# A nanobody against an HK97 gp10 family phage protein

The starting design is a 115-residue nanobody that sets its three CDR loops and part of its framework against helices and loops of an HK97 gp10 family phage protein from an uncultured Rothia species. All structures and outcomes here come from computation, not measurement.

Target: MGINARFFIKRLLKRNEEVQQGVRDITKSMVAAMMDELVPATPIRTGRARRNWQVTMGEHDVVEWAPRTPPDRNAEVALENARRRIAAYHDLSKPLGVRNPIPYLTRLNEGYSAQAPAGFIQDAILRARSVVNRGFMFRP

Starting nanobody: EVQLVESGGGLVQAGESLRLSCAASGSLSTAIAAGWYRQPPGKQREGVAAINVLGKLEYAESVKGRFAISKANAKNTVYLQMNSLRPEDTAVYYCKVREFGRDYWGQGTQVTVSS

Folding the sequences together gives this model.
């Protein structure tokens, strides 16, 4: 095994880690953008719907809906949990995702609330994809 | 809650350089965007440079080629390298970060460029 082979393998491993880190950064960025659009777009009566937007790691990482979950009109708990989970994300074998277990979410997304039109979830996801794809507007 | 503290401002001669720093109290990896704004004396605040979550950059036309924005996520810091400074760059410079639908602003740092 020549010294040139060791340097070459070391460069490939470093490049692979850089690529994996890039994928993690893009994944985190997309989920952060989705939360950035979904939470403000969700109707706010008691804040329970907003509060229940959750970042998940893998298909089995689901927080069950509990009817007695305290209200959080500004979604501060949800956002802090999302921040913590996105920051900790590392394992690319577990898909990073966004879920909301509220049993009436479908009705809200059909326009039952005057605070949000039908399809607001799809609209928020499209806006998040646009931000990630199109870049940044720095005007206030 | 994100707190931002700017530093690196000061008084310099035209043609010189300054590097502004904006230290964030929390992780910038969840910030959808970060940027620099400035308020010249007697004028409205205006955008200077921005970097989005994917690393895409935007600059005001008046600073293109002279200013460079960057972000060091490991240090939770946003930088603005300002080269070839001109008297019209004199302003209070503000850092802004957008995270989860909220805008966070620093207190500002004064940059004064003399002839």
């Amino acid at each position: 095994m020549g010294i040139n082979a060791r340097f070459f393998i070391k460069r490939l491993l470093k490049r692979n880690e850089e690529v994996q880190q890039g994928v993690r950064d893009i994944t985190k960025s997309m989920v952060a953008a989705m939360m950035d659009e979904l939470v403000p777009a969700t109707p706010i009566r008691t804040g329970r719907a907003r509060r229940n937007w959750q970042v998940t790691m893998g298909e089995h990482d689901v927080v069950e809906w509990a009817p007695r979950t305290p209200p959080d009109r500004n979604a501060e708990v949800a956002l802090e949990n999302a921040r913590r989970r996105i920051a900790a994300y590392h394992d690319l074998s577990k898909p990073l995702g966004v879920r909301n277990p509220i049993p009436y979410l479908t009705r809200l997304n059909e326009g039952y609330s005057a605070q949000a039109p039908a399809g607001f979830i799809q609209d928020a996801i499209l806006r998040a994809r646009s931000v990630v794809n199109r870049g940044f507007m720095f005007r206030p | 809650e994100v707190q931002l503290v700017e530093s690196g401002g000061g008084l310099v001669q035209a043609g010189e350089s300054l590097r502004l720093s904006c230290a964030a109290s929390g992780s910038l990896s969840t910030a959808i965007a970060a940027g620099w704004y400035r308020q010249p004396p007697g004028k409205q605040r205006e955008g200077v440079a921005a970097i989005n979550v994917l690393g895409k950059l935007e600059y005001a036309e008046s600073v293109k080629g002279r200013f460079a924005i960057s972000k060091a996520n490991a240090k939770n810091t946003v930088y603005l390298q300002m080269n070839s400074l001109r008297p019209e760059d004199t302003a209070v410079y503000y850092c802004k970060v957008r995270e989860f639908g909220r805008d966070y602003w620093g207190q500002g740092t004064q940059v004064t460029v003399s002839s």

Numbering is sequential along each chain, not by an antibody scheme. CDR1 meets target Ala33, Ile86 and Val131. CDR2 reaches target Ser29 and the loop bearing Phe136 and Phe138, while CDR3 lies across the helices carrying target Asp36 and Arg83. Every mutation is in the binder, and each trial builds on the running best.

## CDR3 and the edge of CDR2

What happens when p.Tyr59Leu is combined with p.Glu99Leu? The score is essentially unchanged, so neither is kept. Binder Glu99 forms a salt bridge with target Arg83, whereas leucine finds no lasting partner, and position 59 merely grazes the target either way. The salt bridge appears dispensable here.

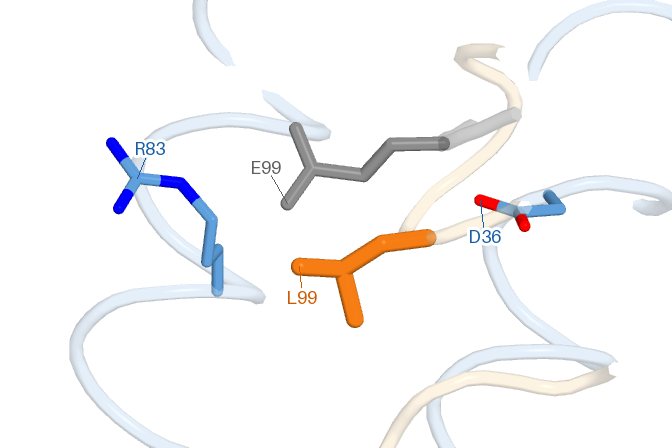
The p.Glu99Leu mutation beside target Asp36 and Arg83, with the old side chain gray, the new one orange and target residues blue. Only one of the repeated predictions is pictured each time, with dashes for its possible hydrogen bonds; only those that persist from model to model count as bonds in the text.

How does p.Lys56Thr fare with p.Phe100Val? It scores about level with the start, which remains the running best. Binder Thr56 lacks lysine's hydrogen bond to the target Asn133 backbone. Binder Val100 no longer reaches target Leu79 but retains Ala32, Met35 and Arg83, suggesting that a smaller hydrophobic residue can serve this patch.

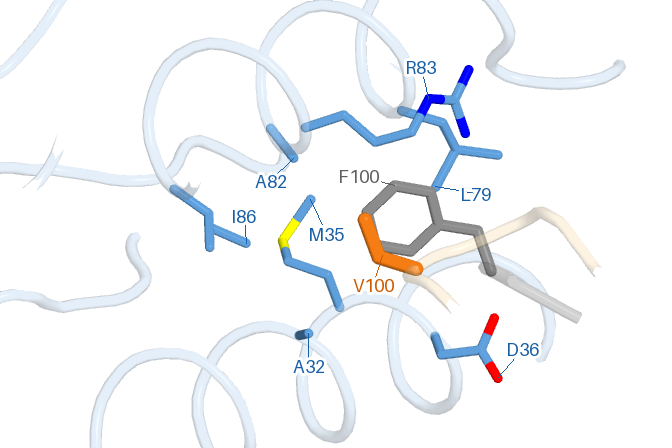
The p.Phe100Val mutation among target Ala32, Met35, Leu79 and Arg83.

What about p.Ile32Asn with p.Phe100Glu? This pair is predicted to destabilize the complex and is dropped. The variant cannot be placed reliably, so we reason from the old contacts: binder Ile32 rests against target Ala33 and Val131, and binder Phe100 against a largely nonpolar patch. Polar replacements would probably shed water there without gaining partners, though either could be responsible.

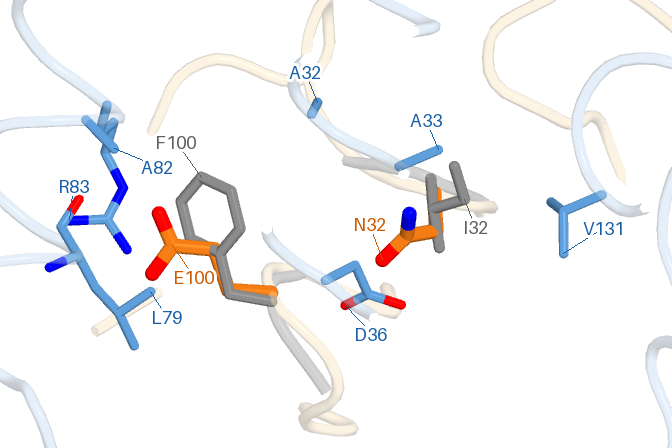
The p.Ile32Asn and p.Phe100Glu mutations laid onto the earlier pose, near target Ala33, Leu79, Arg83 and Val131.

Does p.Tyr59Trp alone make a difference? Hardly any by the score, and it is not retained. The binder's tyrosine only brushes target Phe138, and tryptophan makes no persistent contact, so the larger ring apparently has little to cover.

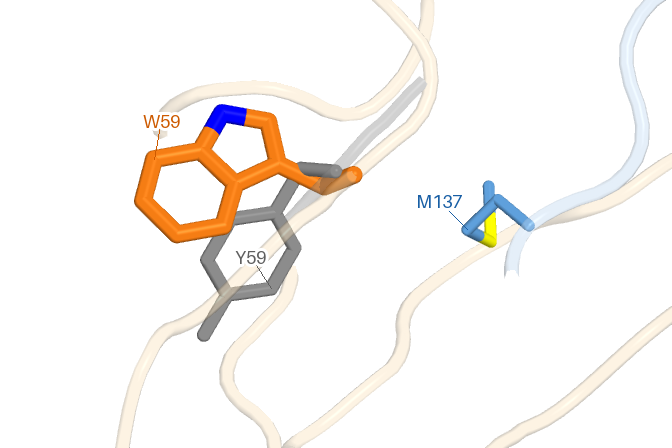
The p.Tyr59Trp mutation near target Met137, with the old binder laid onto the new pose.

And p.Glu58Val together with p.Tyr59Val? Predicted stability stays much the same, leaving the start in place. Binder Glu58 lies against target Phe136 and Phe138, while valine keeps only Phe138, and position 59 remains marginal. Glutamate may contribute through its carbon stem more than its charge.

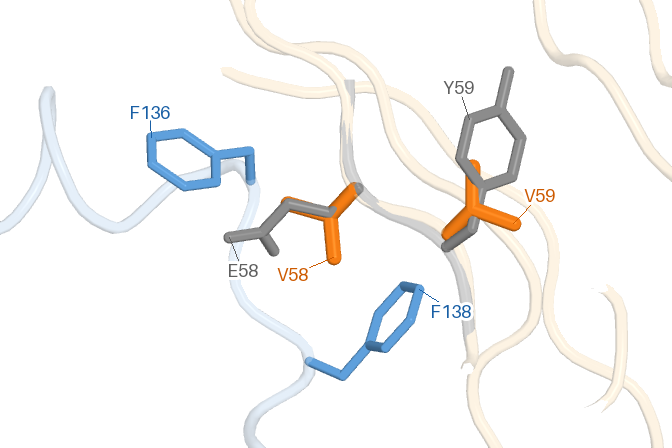
The p.Glu58Val and p.Tyr59Val mutations by target Phe136 and Phe138, with the old binder laid onto the new pose.

Where do p.Tyr59Ser and p.Arg102Tyr take us? They are predicted to stabilize the complex, and both enter the running best. Binder Arg102 hydrogen-bonds to the target Asn74 backbone, whereas tyrosine settles against target Val39 and Leu79. An aromatic ring suits these aliphatic side chains because it can shield them from water. Since binder Ser59 has no regular contact, the ring is the likelier explanation, but the pairing prevents firm credit.

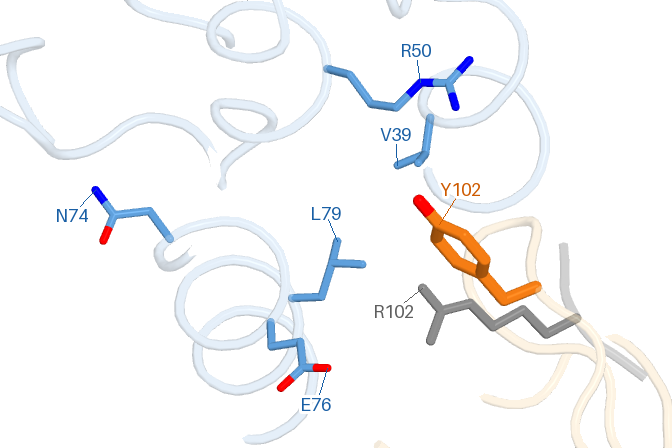
The p.Arg102Tyr mutation with target Val39, Asn74 and Leu79.

## Along the target helix from Ser29 to Asp36

What would you expect from p.Val53Ser? It is far inferior by the score and is discarded. Binder Val53 leans on target Ser29, and no dependable arrangement emerges with serine. Although two serines could share a hydrogen bond, this position seems to need nonpolar bulk.

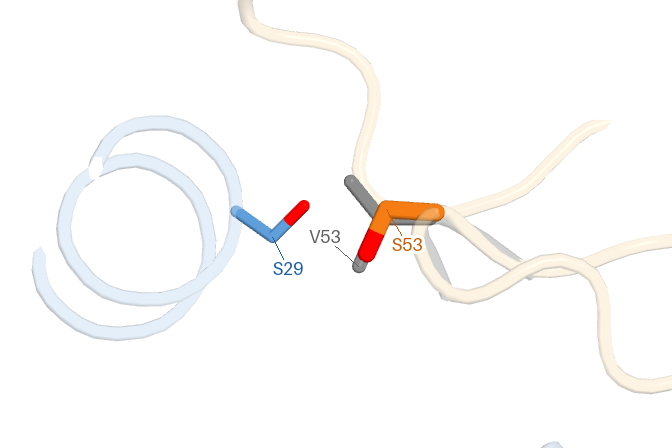
The p.Val53Ser mutation laid onto the earlier pose, facing target Ser29.

How about p.Val53Ile with p.Glu99Trp? A large destabilization is predicted, so neither carries forward. The old side chains meet target Ser29 and Arg83, respectively, but the variant's placement is uncertain. Since leucine was tolerated at binder position 99, any harm there probably reflects tryptophan's size more than the missing salt bridge.

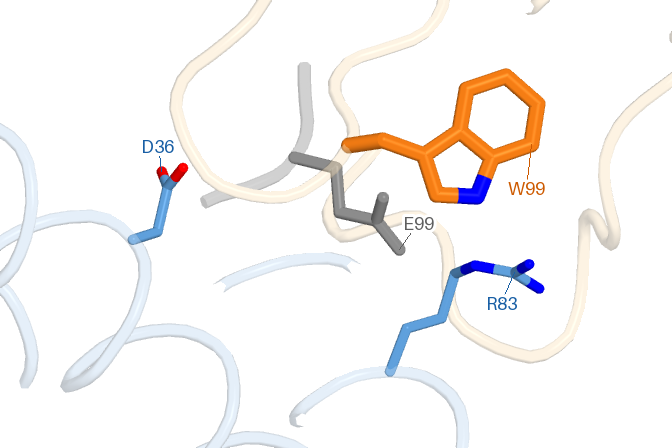
The p.Glu99Trp mutation near target Asp36 and Arg83.

What follows from p.Ser27Val and p.Arg98Phe? The pair is predicted to destabilize the complex severely and is rejected. In the running best, binder Ser27 only skims target Ala87, but binder Arg98 forms a salt bridge with target Asp36. Phenylalanine cannot complement that carboxylate, a plausible cause, although the new contacts are unresolved.

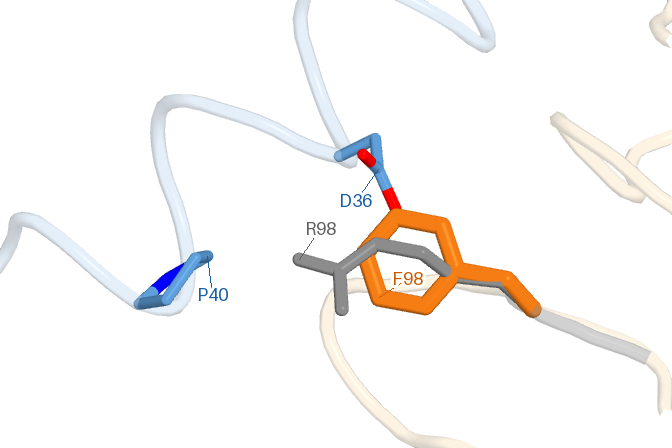
The p.Arg98Phe mutation laid onto the earlier pose, by target Asp36 and Pro40.

How does p.Glu58Thr do alongside p.Arg98Tyr? By the score it is far inferior, and the running best stands. No trustworthy pose results. Threonine may disturb binder Glu58's contacts with target Phe136 and Phe138, including a hydrogen bond to the latter's backbone. Yet valine was tolerated there, which points toward losing the positive charge opposite target Asp36.

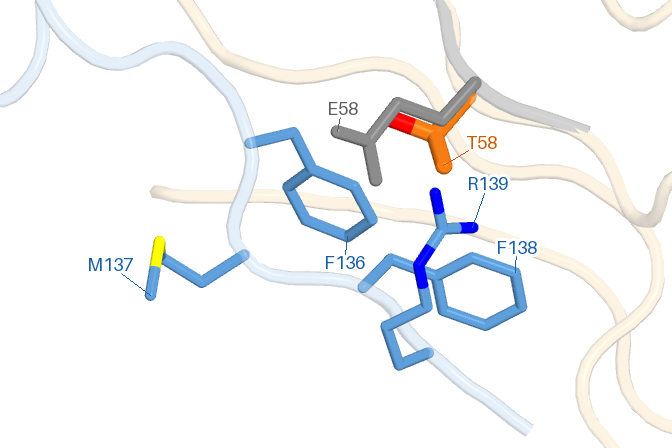
The p.Glu58Thr mutation laid onto the earlier pose, beside target Phe136 through Arg139.

What do p.Asn52Gly and p.Gly101Ser do together? They are predicted to destabilize the complex greatly and are set aside. Binder Asn52 touches target Phe136, and binder Gly101 hydrogen-bonds through its backbone to target Asp36. Without a convincing pose, we can only infer that removing one side chain costs packing, or that adding the other crowds the hydrogen bond.

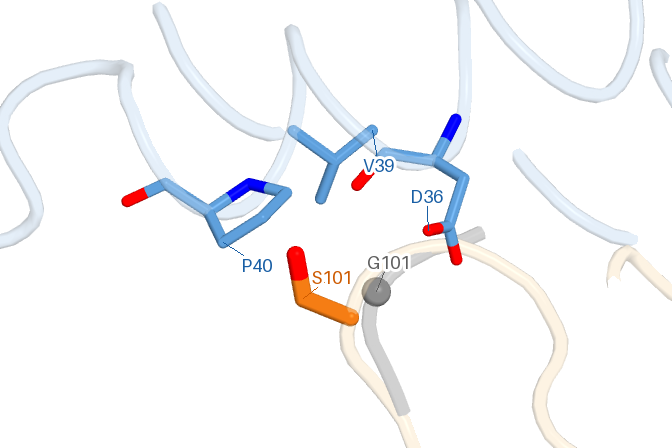
The p.Gly101Ser mutation laid onto the earlier pose, near target Asp36, Val39 and Pro40.

What is the effect of p.Ile32Leu? The variant is far inferior by the score, so isoleucine stays. Binder Ile32 fits against target Ala33, Asp36 and Val131, while the leucine variant has no reliable placement. These isomers are similarly hydrophobic but branch at different carbons, suggesting that shape matters here.

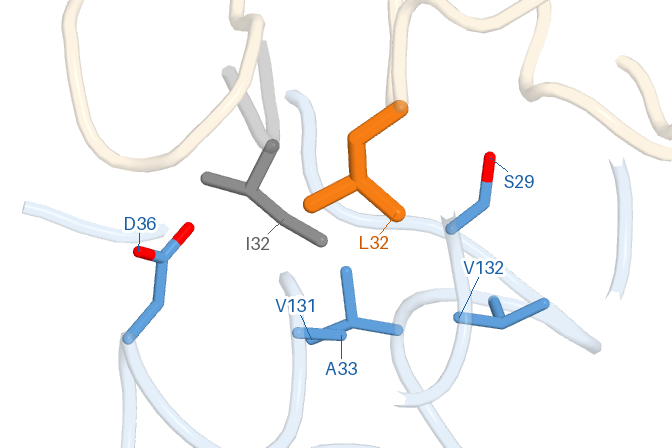
The p.Ile32Leu mutation among target Ala33, Asp36 and Val131.

What if p.Val53Ile is paired with p.Leu57Thr? This combination is superior by the score and becomes the running best. Binder Ile53 meets target Ser29 just as valine does, position 57 has no lasting contact either way, and binder Ala50 loses target Phe136. The contacts do not explain the gain. Isoleucine's acceptance does, however, cast suspicion on tryptophan in the earlier pairing.

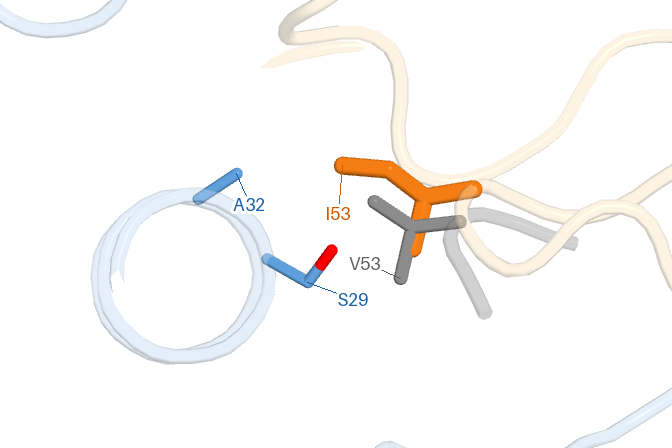
The p.Val53Ile mutation next to target Ser29 and Ala32.

How does the design respond to p.Arg98Ser with p.Gly101Asn? Sharp destabilization is predicted, and both are dropped. Binder Arg98 and Gly101 each engage target Asp36, and the variant cannot be positioned with confidence. Serine removes a positive charge near target Arg139, but any relief is presumably outweighed by disrupting the bonds to the aspartate.

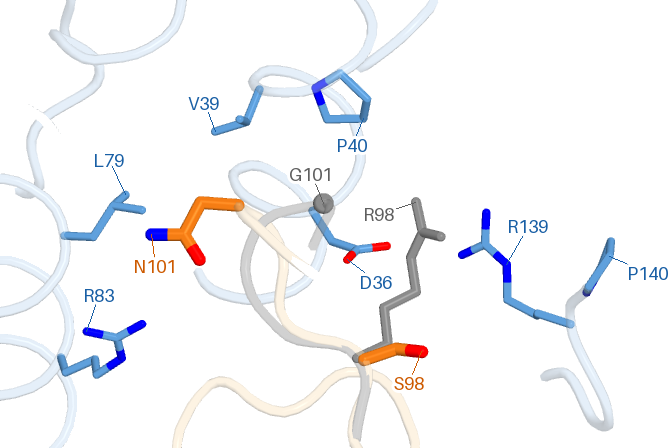
The p.Arg98Ser and p.Gly101Asn mutations laid onto the earlier pose, with target Asp36, Val39 and Arg139.

## The CDR2 and CDR1 flanks

What comes of p.Ile53Tyr and p.Glu58Arg? The result is far inferior by the score and is not kept. Binder Ile53 contacts target Ser29, and binder Glu58 contacts target Met137 and Phe138. The new geometry is uncertain: tyrosine may be too large, or arginine may be repelled by target Arg139.

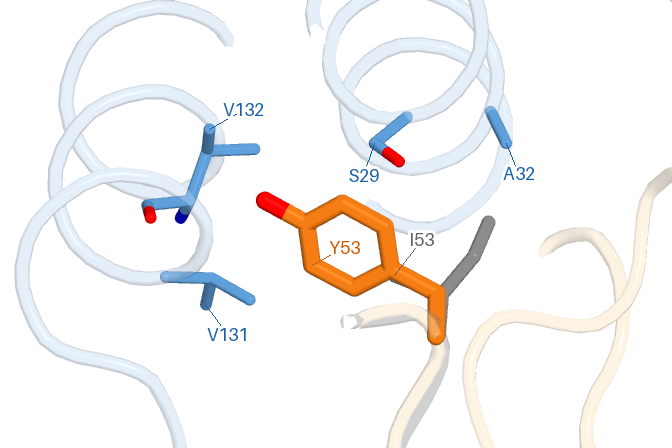
The p.Ile53Tyr mutation laid onto the earlier pose, near target Ser29, Ala32, Val131 and Val132.

And what does removing a methyl group through p.Thr30Ser do? It is predicted to stabilize the complex and joins the running best. Serine preserves threonine's contact with target Ile86, while binder Glu58 loses its packing and hydrogen bond with target Phe138. These changes offer no clear reason for the improvement.

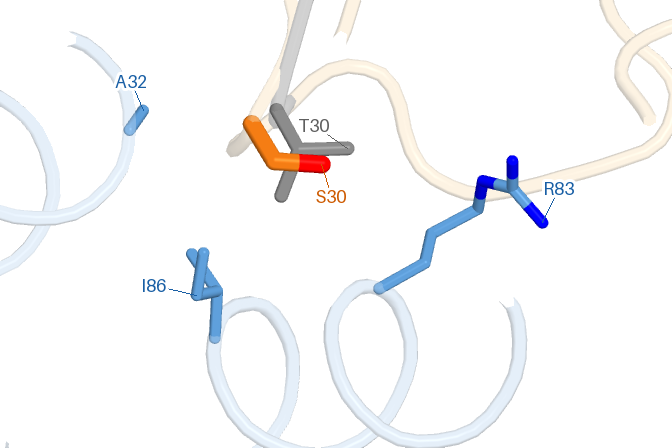
The p.Thr30Ser mutation beside target Ala32, Arg83 and Ile86.

## The whole interface

The overall best carries p.Thr30Ser, p.Val53Ile, p.Leu57Thr, p.Tyr59Ser and p.Arg102Tyr. It is far superior to the start by the score, although confidence in its predicted interface is only moderate.

Final nanobody: EVQLVESGGGLVQAGESLRLSCAASGSLSSAIAAGWYRQPPGKQREGVAAINILGKTESAESVKGRFAISKANAKNTVYLQMNSLRPEDTAVYYCKVREFGYDYWGQGTQVTVSS

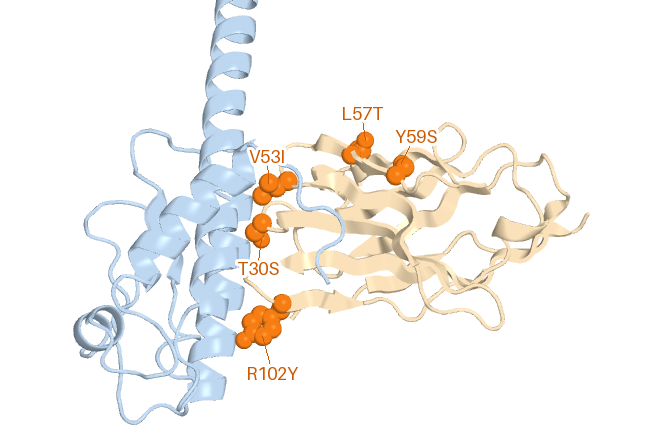
The final complex, with the target pale blue, the binder pale orange and side chains that differ from the start as orange spheres.

So what does this target want? The predictions favor a binder that meets target Asp36 with a positive Arg98 and the backbone of Gly101. Nearby, they favor a hydrophobic residue at binder position 100, against target Met35 and Arg83, and an aromatic one at 102, against target Val39. These preferences are inferred from paired mutations.

Single mutations support isoleucine at binder position 32, serine at 30 and a branched aliphatic residue at 53. Binder position 59 is permissive, and the charges at 58 and 99 appear optional. The predictions argue against leucine or asparagine at 32, serine at 53 and an uncharged residue at 98 and, less certainly, against a charge at 100, a side chain at 101, glycine at 52, arginine at 58 and large rings at 53 or 99.